The starting design is a 69-residue helical minibinder that sits against a Panacea domain-containing protein mainly through its second helix, with help from its third.

Target sequence: MTIRLDTAARFLCEQSGWSISNLQLQKLLYLAQVEHAARCNGAELVGDKFQAWDYGPVIPKLYGRLKMFGAGRVEDVFRDALTLKQESDSHESLATVWSDFGDVAPGELIEVTHWDRGGWAQRYEPGIRSIPIRQTDIIEEARNRSEYADEWRSVIAA

Starting binder: MKLTRKQYKIAEKYVKELIKDAKKNGQNPSDLNSDQFIVFLFMKEPDEDYSFVYKYFKQVFKYKMKKLQ

A model of the two together, with the target as the first chain:
């Protein structure tokens, strides 16, 4: 079962102490979708669709909602979010992504999600916006991240 | 890699806009960094003419902030 988008988003913001921007939140949510697919046999974390934008994967409705914060930190617009159950697979996927990527700088998060073996790279076309990244692309990315770990881990180590 | 003069002028415009936005929000412009710049560019939804600026945002930001300060 998927969790609501605002539940996942609020969790990541809370983990950051509400210090992350729209850009960081979008990338962390995408990486959590990949992590969850790896952990849960291809299952979706959230039911919302990512699109391949110039600067990485984006959930458009969330992007629009967070535009009010500009380039600044995201504030709590998720007041109605359900509490994430601590012993759930969804919690583990989000917590793992926060542990692995929470301190990664915004530009490096773009780079990690641009990875040539990832779902964004399979769908991105310059000049054509709104191309969906399919869950099957994300499942393949999850598999590739395990098999070719040395290719993408160097981006966040540099 | 080298930006064209036109691309560089566009990038300079966005650095000036970032500084203006920071002042409006009570942030000291001297505390700005390239991470804030790439986040700012992300929010501008740039068209094809601006895309190369984002590839080299750290270099553009560093150079222009020193010139503007």
């Amino acid at each position: 079962m998927t969790i609501r988008l605002d539940t996942a988003a609020r969790f990541l913001c809370e983990q950051s102490g509400w210090s992350i921007s729209n850009l960081q939140l979008q990338k962390l949510l995408y990486l959590a979708q990949v992590e969850h697919a790896a952990r849960c046999n291809g299952a979706e974390l959230v039911g919302d669709k990512f699109q391949a934008w110039d600067y990485g994967p984006v959930i458009p409705k969330l992007y629009g909602r967070l535009k009010m914060f500009g380039a600044g930190r995201v504030e709590d617009v998720f007041r109605d979010a359900l509490t994430l159950k601590q012993e759930s697979d969804s919690h583990e996927s989000l917590a793992t992504v926060w542990s692995d990527f929470g301190d990664v700088a915004p530009g490096e998060l773009i780079e990690v999600t641009h990875w040539d073996r990832g779902g964004w790279a399979q769908r991105y076309e310059p000049g054509i916006r709104s191309i969906p990244i399919r869950q099957t692309d994300i499942i393949e990315e999850a598999r590739n991240r395990s098999e070719y770990a040395d290719e993408w881990r160097s981006v966040i180590a540099a | 890699m080298k930006l064209t003069r036109k691309q560089y002028k566009i990038a300079e415009k966005y650095v000036k806009e970032l500084i203006k936005d920071a002042k409006k929000n009570g942030q000291n412009p001297s505390d700005l960094n390239s991470d804030q710049f790439i986040v700012f560019l992300f929010m501008k939804e740039p068209d094809e003419d601006y895309s190369f600026v984002y590839k080299y945002f750290k270099q553009v930001f560093k150079y222009k902030m020193k010139k503007l300060q």

Binder Phe42 nestles among target Asn22, Leu23, Tyr55, Val58 and Tyr63, flanked on helix 2 by Ile38, Val39 and Met43. From helix 3, Tyr54 leans on target Tyr55 and Lys58 pairs with target Glu108. All structures and binding effects here are computed, so treat them as plausible guesses rather than measurements.

The p.Phe40Gln/p.Tyr54Leu mutant is predicted to bind far less strongly than the start. Binder Phe40 only grazes target Ala71, while Tyr54 rests on target Tyr55. With both rings replaced, the binder cannot be placed reliably, and neither substitution can be blamed alone.

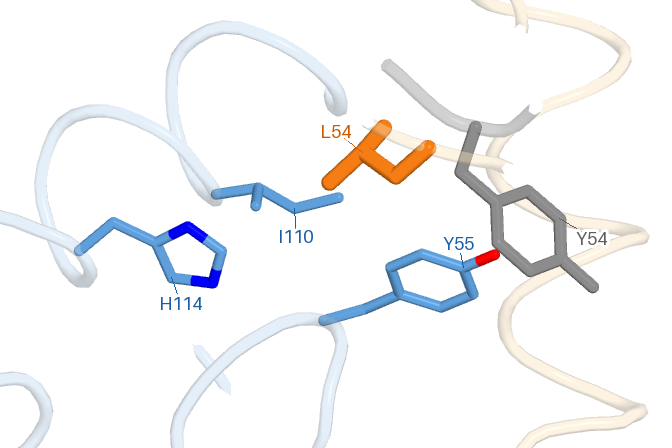
The p.Tyr54Leu site, with the old side chain gray, the new one orange, and target Tyr55, Ile110 and His114 blue. Each close-up shows one of several predicted models, with close polar atoms joined by dashes; a bond that most other predictions lack is treated as absent in the text.

When p.Met43Ala/p.Tyr50Leu is introduced, predicted binding improves. Binder Met43 reaches target Asn22, Tyr63, Lys67 and Gly70, whereas alanine tucks against Gly70 and Ala71. Loop position 50 stays peripheral, and Phe42 gains target Gln26. A smaller residue at 43 may let the helix seat better, though it isn't tested alone. Both substitutions enter the running best.

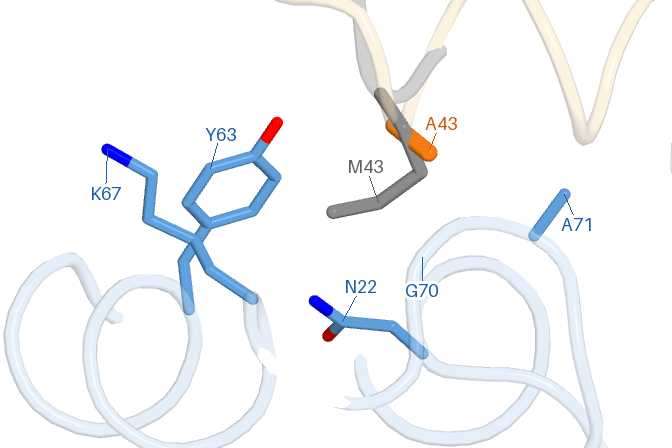
The p.Met43Ala site beside target Asn22, Tyr63, Lys67, Gly70 and Ala71.

Against the running best, p.Leu41Gln/p.Phe42Leu likely loses heavily on modelled binding. No dependable pose emerges. Binder Leu41 merely brushes target Tyr55, so shrinking the well-surrounded Phe42 is the more natural suspect.

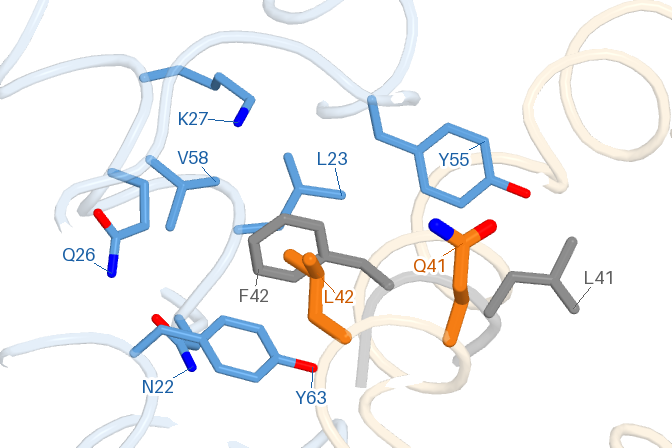
The p.Leu41Gln/p.Phe42Leu mutant laid onto the earlier pose, near target Leu23, Tyr55, Val58 and Tyr63.

The p.Val39Glu/p.Phe40Leu mutant is expected to bind less strongly. Binder Val39 lies against target Ala71 and Pro106; glutamate keeps Pro106, meets Leu23 and hydrogen-bonds to Ser21. Position 40 still skims target Ala71, but helix 3 loses contacts with target Tyr55, Gly107 and Glu108, which may outweigh the new bond.

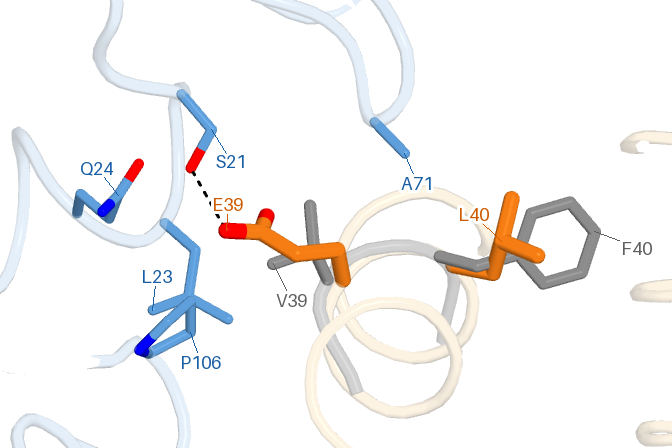
The p.Val39Glu/p.Phe40Leu sites with target Ser21, Leu23, Ala71 and Pro106.

When p.Lys44Arg/p.Tyr54Phe goes into the running best, predicted binding holds steady, and the pair is not kept. Either residue at 44 hardly reaches target Tyr63. Phe54 retains the tyrosine's packing on target Tyr55 and Ile110 and adds His114, suggesting that the hydroxyl is dispensable.

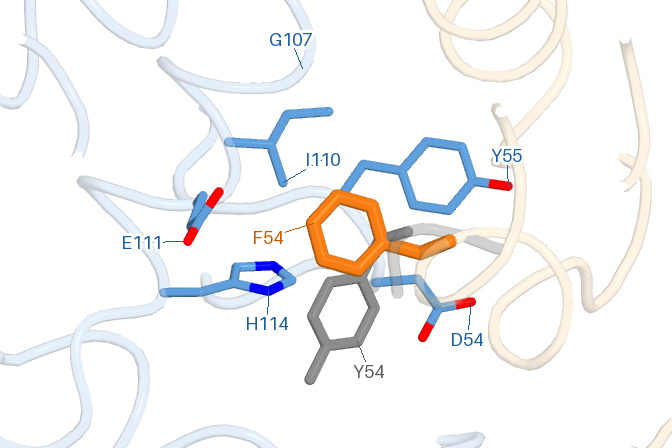
The p.Tyr54Phe site with target Tyr55, Ile110 and His114.

Against the running best, p.Phe40Tyr/p.Ala43Ile likely loses by a wide margin on computed binding. Its placement is uncertain, so there are no new contacts to read. Branched isoleucine may crowd target Gly70 and Ala71 where alanine fits, but the added hydroxyl at 40 could also be responsible.

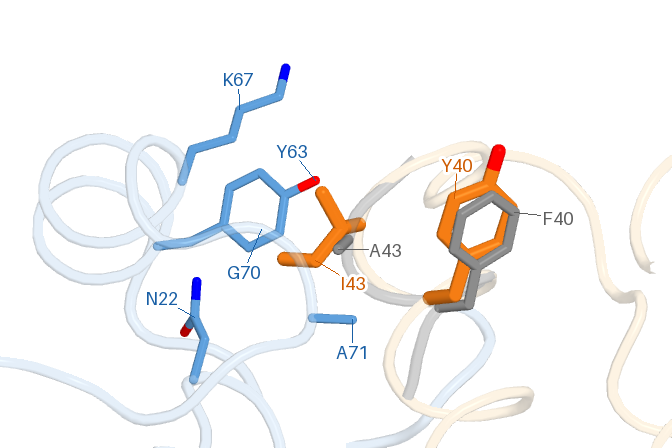
The p.Phe40Tyr/p.Ala43Ile sites near target Tyr63, Gly70 and Ala71.

The p.Phe42Leu/p.Leu50Ile mutant is predicted to bind much less strongly. Again there is no trustworthy pose. Binder Leu50 only skirts target Asp54 and Tyr55, and p.Phe42Leu has now fared badly with different partners, so the pocket's tyrosines and aliphatic residues probably prefer a large, flat ring.

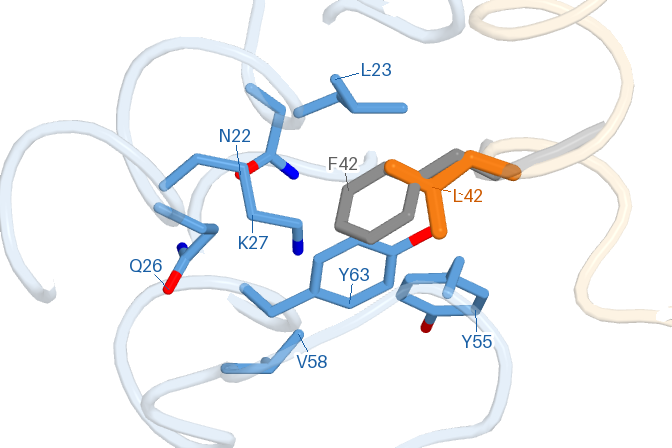
The p.Phe42Leu site among target Asn22, Leu23, Gln26, Tyr55, Val58 and Tyr63.

When p.Ile38Ser/p.Glu45Gly/p.Ser51Gly is introduced, modelled binding declines. Ser38 gives up isoleucine's packing on target Ile110. Gly45 trades packing on target Tyr63 and a salt bridge to Lys67 for a backbone hydrogen bond to Tyr63, while loop position 51 stays marginal. Glycine at 45 could also loosen helix 2.

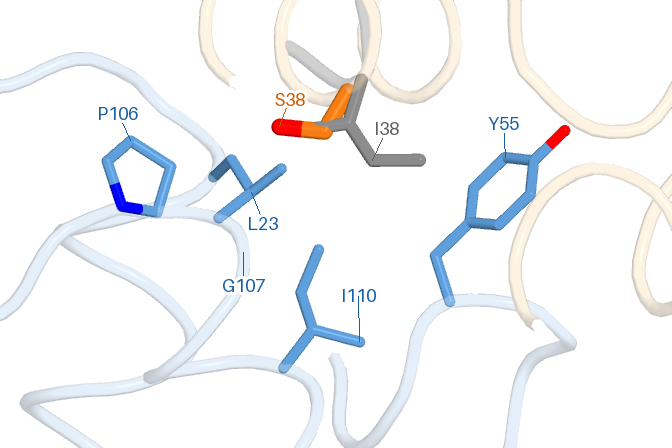
The p.Ile38Ser site with target Leu23, Pro106, Gly107 and Ile110.

Against the running best, p.Val39Glu/p.Ser51Gly/p.Phe52Leu likely wins on predicted binding, and all three are carried forward. Glu39 again exchanges target Ala71 for Leu23 and a hydrogen bond to Ser21, and Glu45 gains target Trp53. Position 51 still grazes the target, and 52 makes no lasting contact. The earlier loss with Glu39 may therefore reflect its partner, p.Phe40Leu.

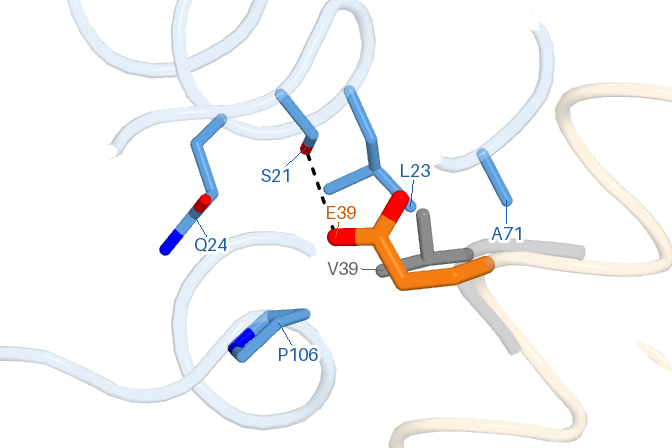
The p.Val39Glu site with target Ser21, Leu23, Ala71 and Pro106.

The p.Pro46Ser/p.Tyr56Ser mutant is expected to bind less strongly. Ser46 keeps proline's backbone bond to target Arg129 and adds target Trp53, Tyr63 and Lys67. Among other shifts, Phe42 loses target Tyr55, and Glu45 moves from target Tyr63 and Lys67 toward the like-charged Asp54. Position 56 has no stable target contact either way, so any cost there may involve the binder's fold.

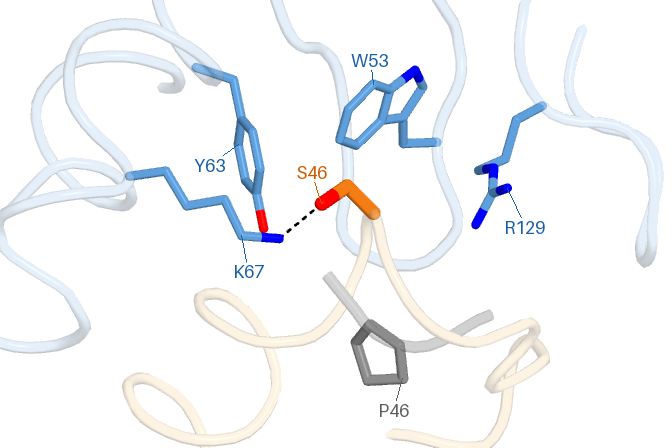
The p.Pro46Ser site with target Trp53, Tyr63, Lys67 and Arg129, the old binder laid onto the new pose.

When p.Glu39Asn/p.Lys58Tyr enters the running best, predicted binding drops. Asn39 still hydrogen-bonds to target Ser21 but touches Ala71 in place of Leu23 and Pro106. Neutral Tyr58 forfeits the salt bridge to target Glu108. Either the shorter reach or the missing charge could explain it.

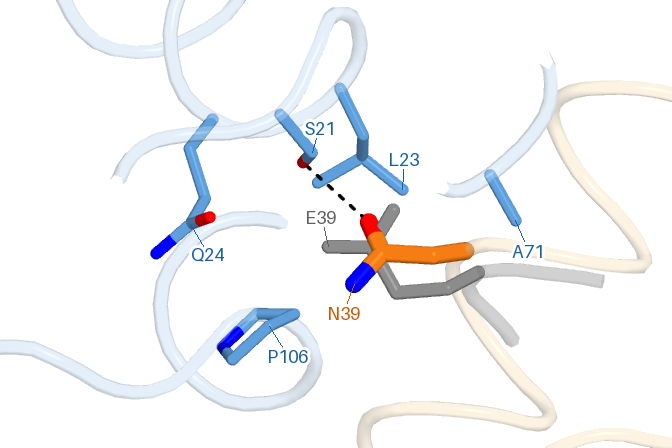
The p.Glu39Asn site with target Ser21, Leu23, Ala71 and Pro106.

Against the running best, p.Lys44Arg/p.Tyr54Asn likely loses on modelled binding. Arg44 remains peripheral, while Asn54 keeps target Tyr55 but loses target Asp54. Since Arg44 was tolerated alongside Phe54, the likelier cause is replacing an aromatic ring with a small polar amide.

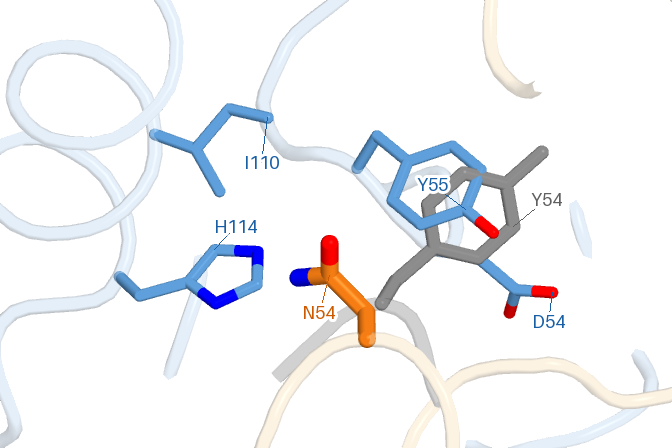
The p.Tyr54Asn site with target Asp54, Tyr55, Ile110 and His114.

The p.Ile38Ala/p.Val53Thr mutant is predicted to bind more strongly and becomes the running best. Ala38 only brushes target Leu23 and Ile110, where isoleucine packed. However, loop residue Thr53 meets target His114, Trp120 and Tyr124, where valine had no lasting contact, and Tyr54 gains target Gly107 and Ile110. Trimming 38 may let these residues settle in, but the two effects can't be separated.

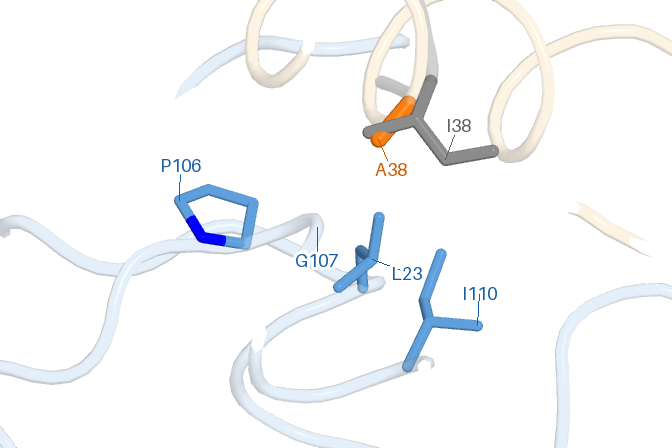
The p.Ile38Ala site with target Leu23, Pro106, Gly107 and Ile110.

When p.Asp49Lys/p.Thr53Pro is introduced, computed binding declines. Binder Asp49 lies against target Gly127 and forms a salt bridge with Arg129; lysine does neither. Pro53 retains only target Tyr124. Both the reversed charge and the stiffer, less engaged loop are candidate causes.

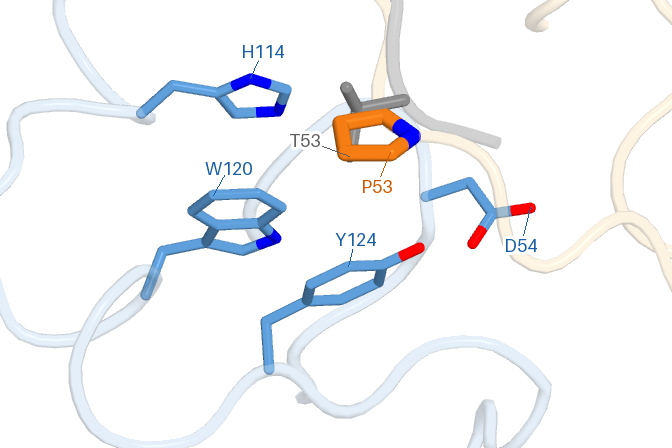
The p.Thr53Pro site with target His114, Trp120 and Tyr124.

Against the running best, p.Asp49Glu likely ties on predicted binding, so Asp49 stays. Glutamate also loses target Gly127 and Arg129, while Glu45 and Pro46 gain contacts with target Tyr63 and Trp53, respectively. The salt bridge thus seems expendable, which points to the proline or the positive charge in the previous mutant.

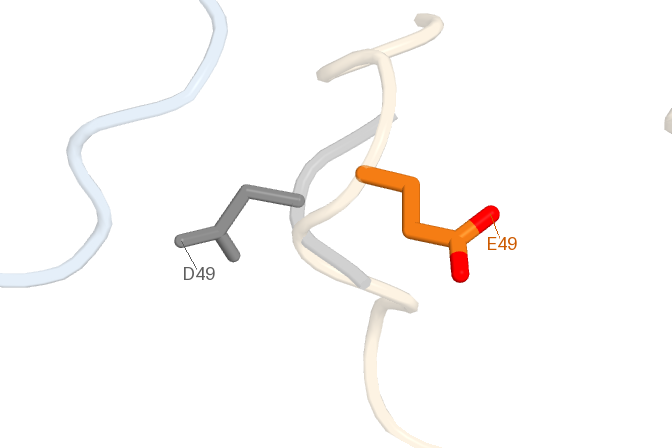
The p.Asp49Glu site, the old binder laid onto the new pose, with no target residue close enough to draw.

The p.Pro46Ser mutant is expected to bind more strongly, and it is kept. Here Pro46, near the end of helix 2, scarcely reaches target Arg129. Serine packs against target Trp53 and Tyr63, makes a backbone hydrogen bond to Tyr63 and hydrogen-bonds to Lys67. Glu45 swaps its salt bridge with target Lys67 for bonds to the backbone of target Asp54 and Tyr55. This gain belongs to serine, plausibly through its hydroxyl and freer backbone. Its earlier loss may reflect p.Tyr56Ser or the different background.

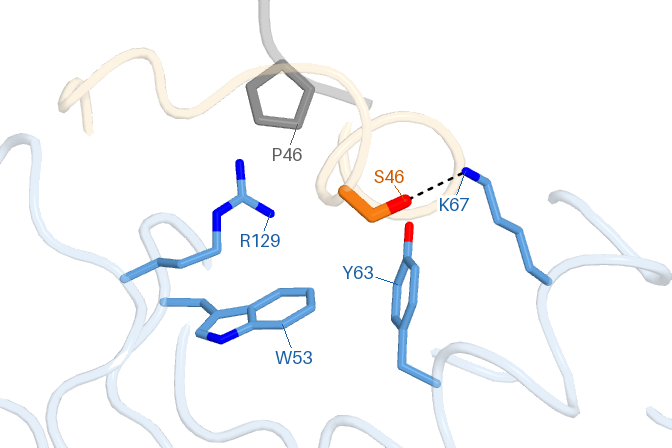
The p.Pro46Ser site beside target Trp53, Tyr63, Lys67 and Arg129, the old binder laid onto the new pose.

When p.Leu18Ile/p.Phe40Leu is introduced, predicted binding falls sharply. Position 18, in helix 1, stays off the interface. Leu40 now rests on target Ala71, and Asp35 loses a hydrogen bond to the backbone of target Gly107. These modest changes don't explain so large a loss; disturbed packing within the binder might.

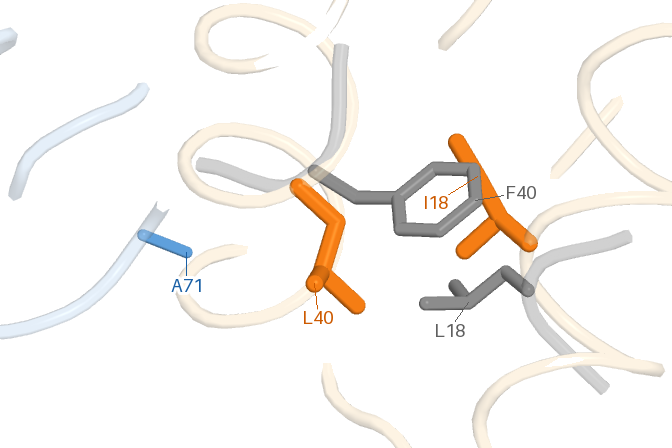
The p.Leu18Ile/p.Phe40Leu sites with target Ala71.

Against the running best, p.Ala38Ser/p.Phe40Leu likely loses heavily on modelled binding. Ser38 settles against target Pro106 and Leu40 just grazes target Ala71, but hydrogen bonds from Asp35 to target Gly107 and from Leu50 to target Asp54 disappear. Suspicion again falls on Leu40, though a polar residue at 38 may contribute.

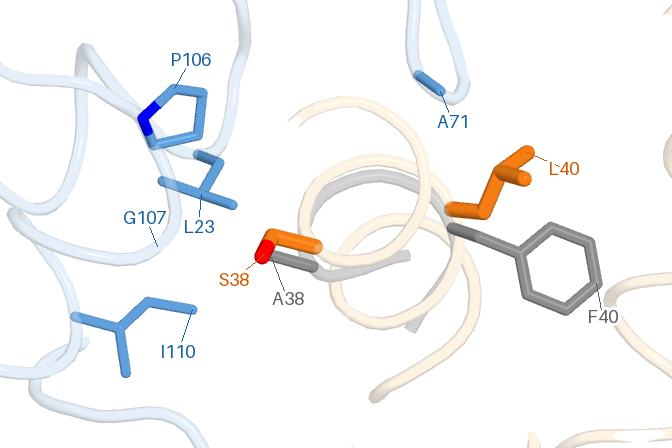
The p.Ala38Ser/p.Phe40Leu sites with target Leu23, Ala71, Pro106, Gly107 and Ile110.

The best design overall is p.Ile38Ala/p.Val39Glu/p.Met43Ala/p.Pro46Ser/p.Tyr50Leu/p.Ser51Gly/p.Phe52Leu/p.Val53Thr. It has a confidently modelled interface and is predicted to bind far better than the start.

Final binder: MKLTRKQYKIAEKYVKELIKDAKKNGQNPSDLNSDQFAEFLFAKESDEDLGLTYKYFKQVFKYKMKKLQ

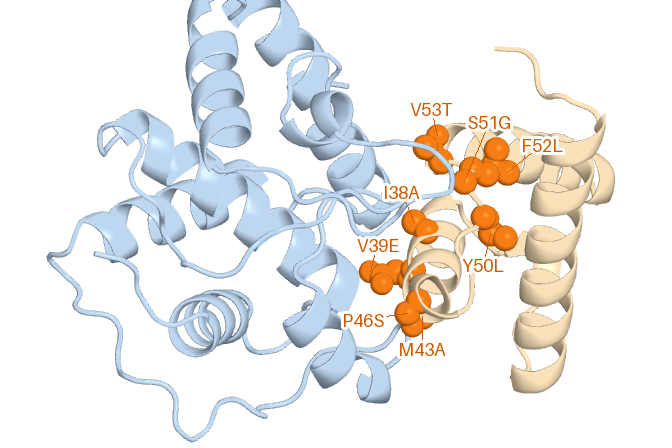
The final complex, with the target pale blue, the binder pale orange and side chains that differ from the start as orange spheres.

For this target, the predictions favor an aromatic anchor at binder position 42, filling the pocket around target Leu23, Tyr55, Val58 and Tyr63. Beside it they favor small, nonpolar alanines at 38 and 43 and a glutamate at 39 that reaches target Ser21, although each arrived with other substitutions. Serine at 46 is the only improvement shown in isolation, and together with Glu45 it supplies hydrogen bonds at the end of helix 2.

Further along the binder, the favored pattern is a loop whose backbone at 50 and 51 bonds to target Asp54, threonine at 53 against target Trp120 and Tyr124, an aromatic ring at 54, and lysine at 58 near target Glu108 or, in the final design, Glu111. The predictions argue against leucine at 42 and, more tentatively, serine at 38, isoleucine at 43, glycine at 45 and proline at 53. They also favor leaving Phe40 alone: it hardly touches the target, yet every mutant that replaces it is predicted to bind worse.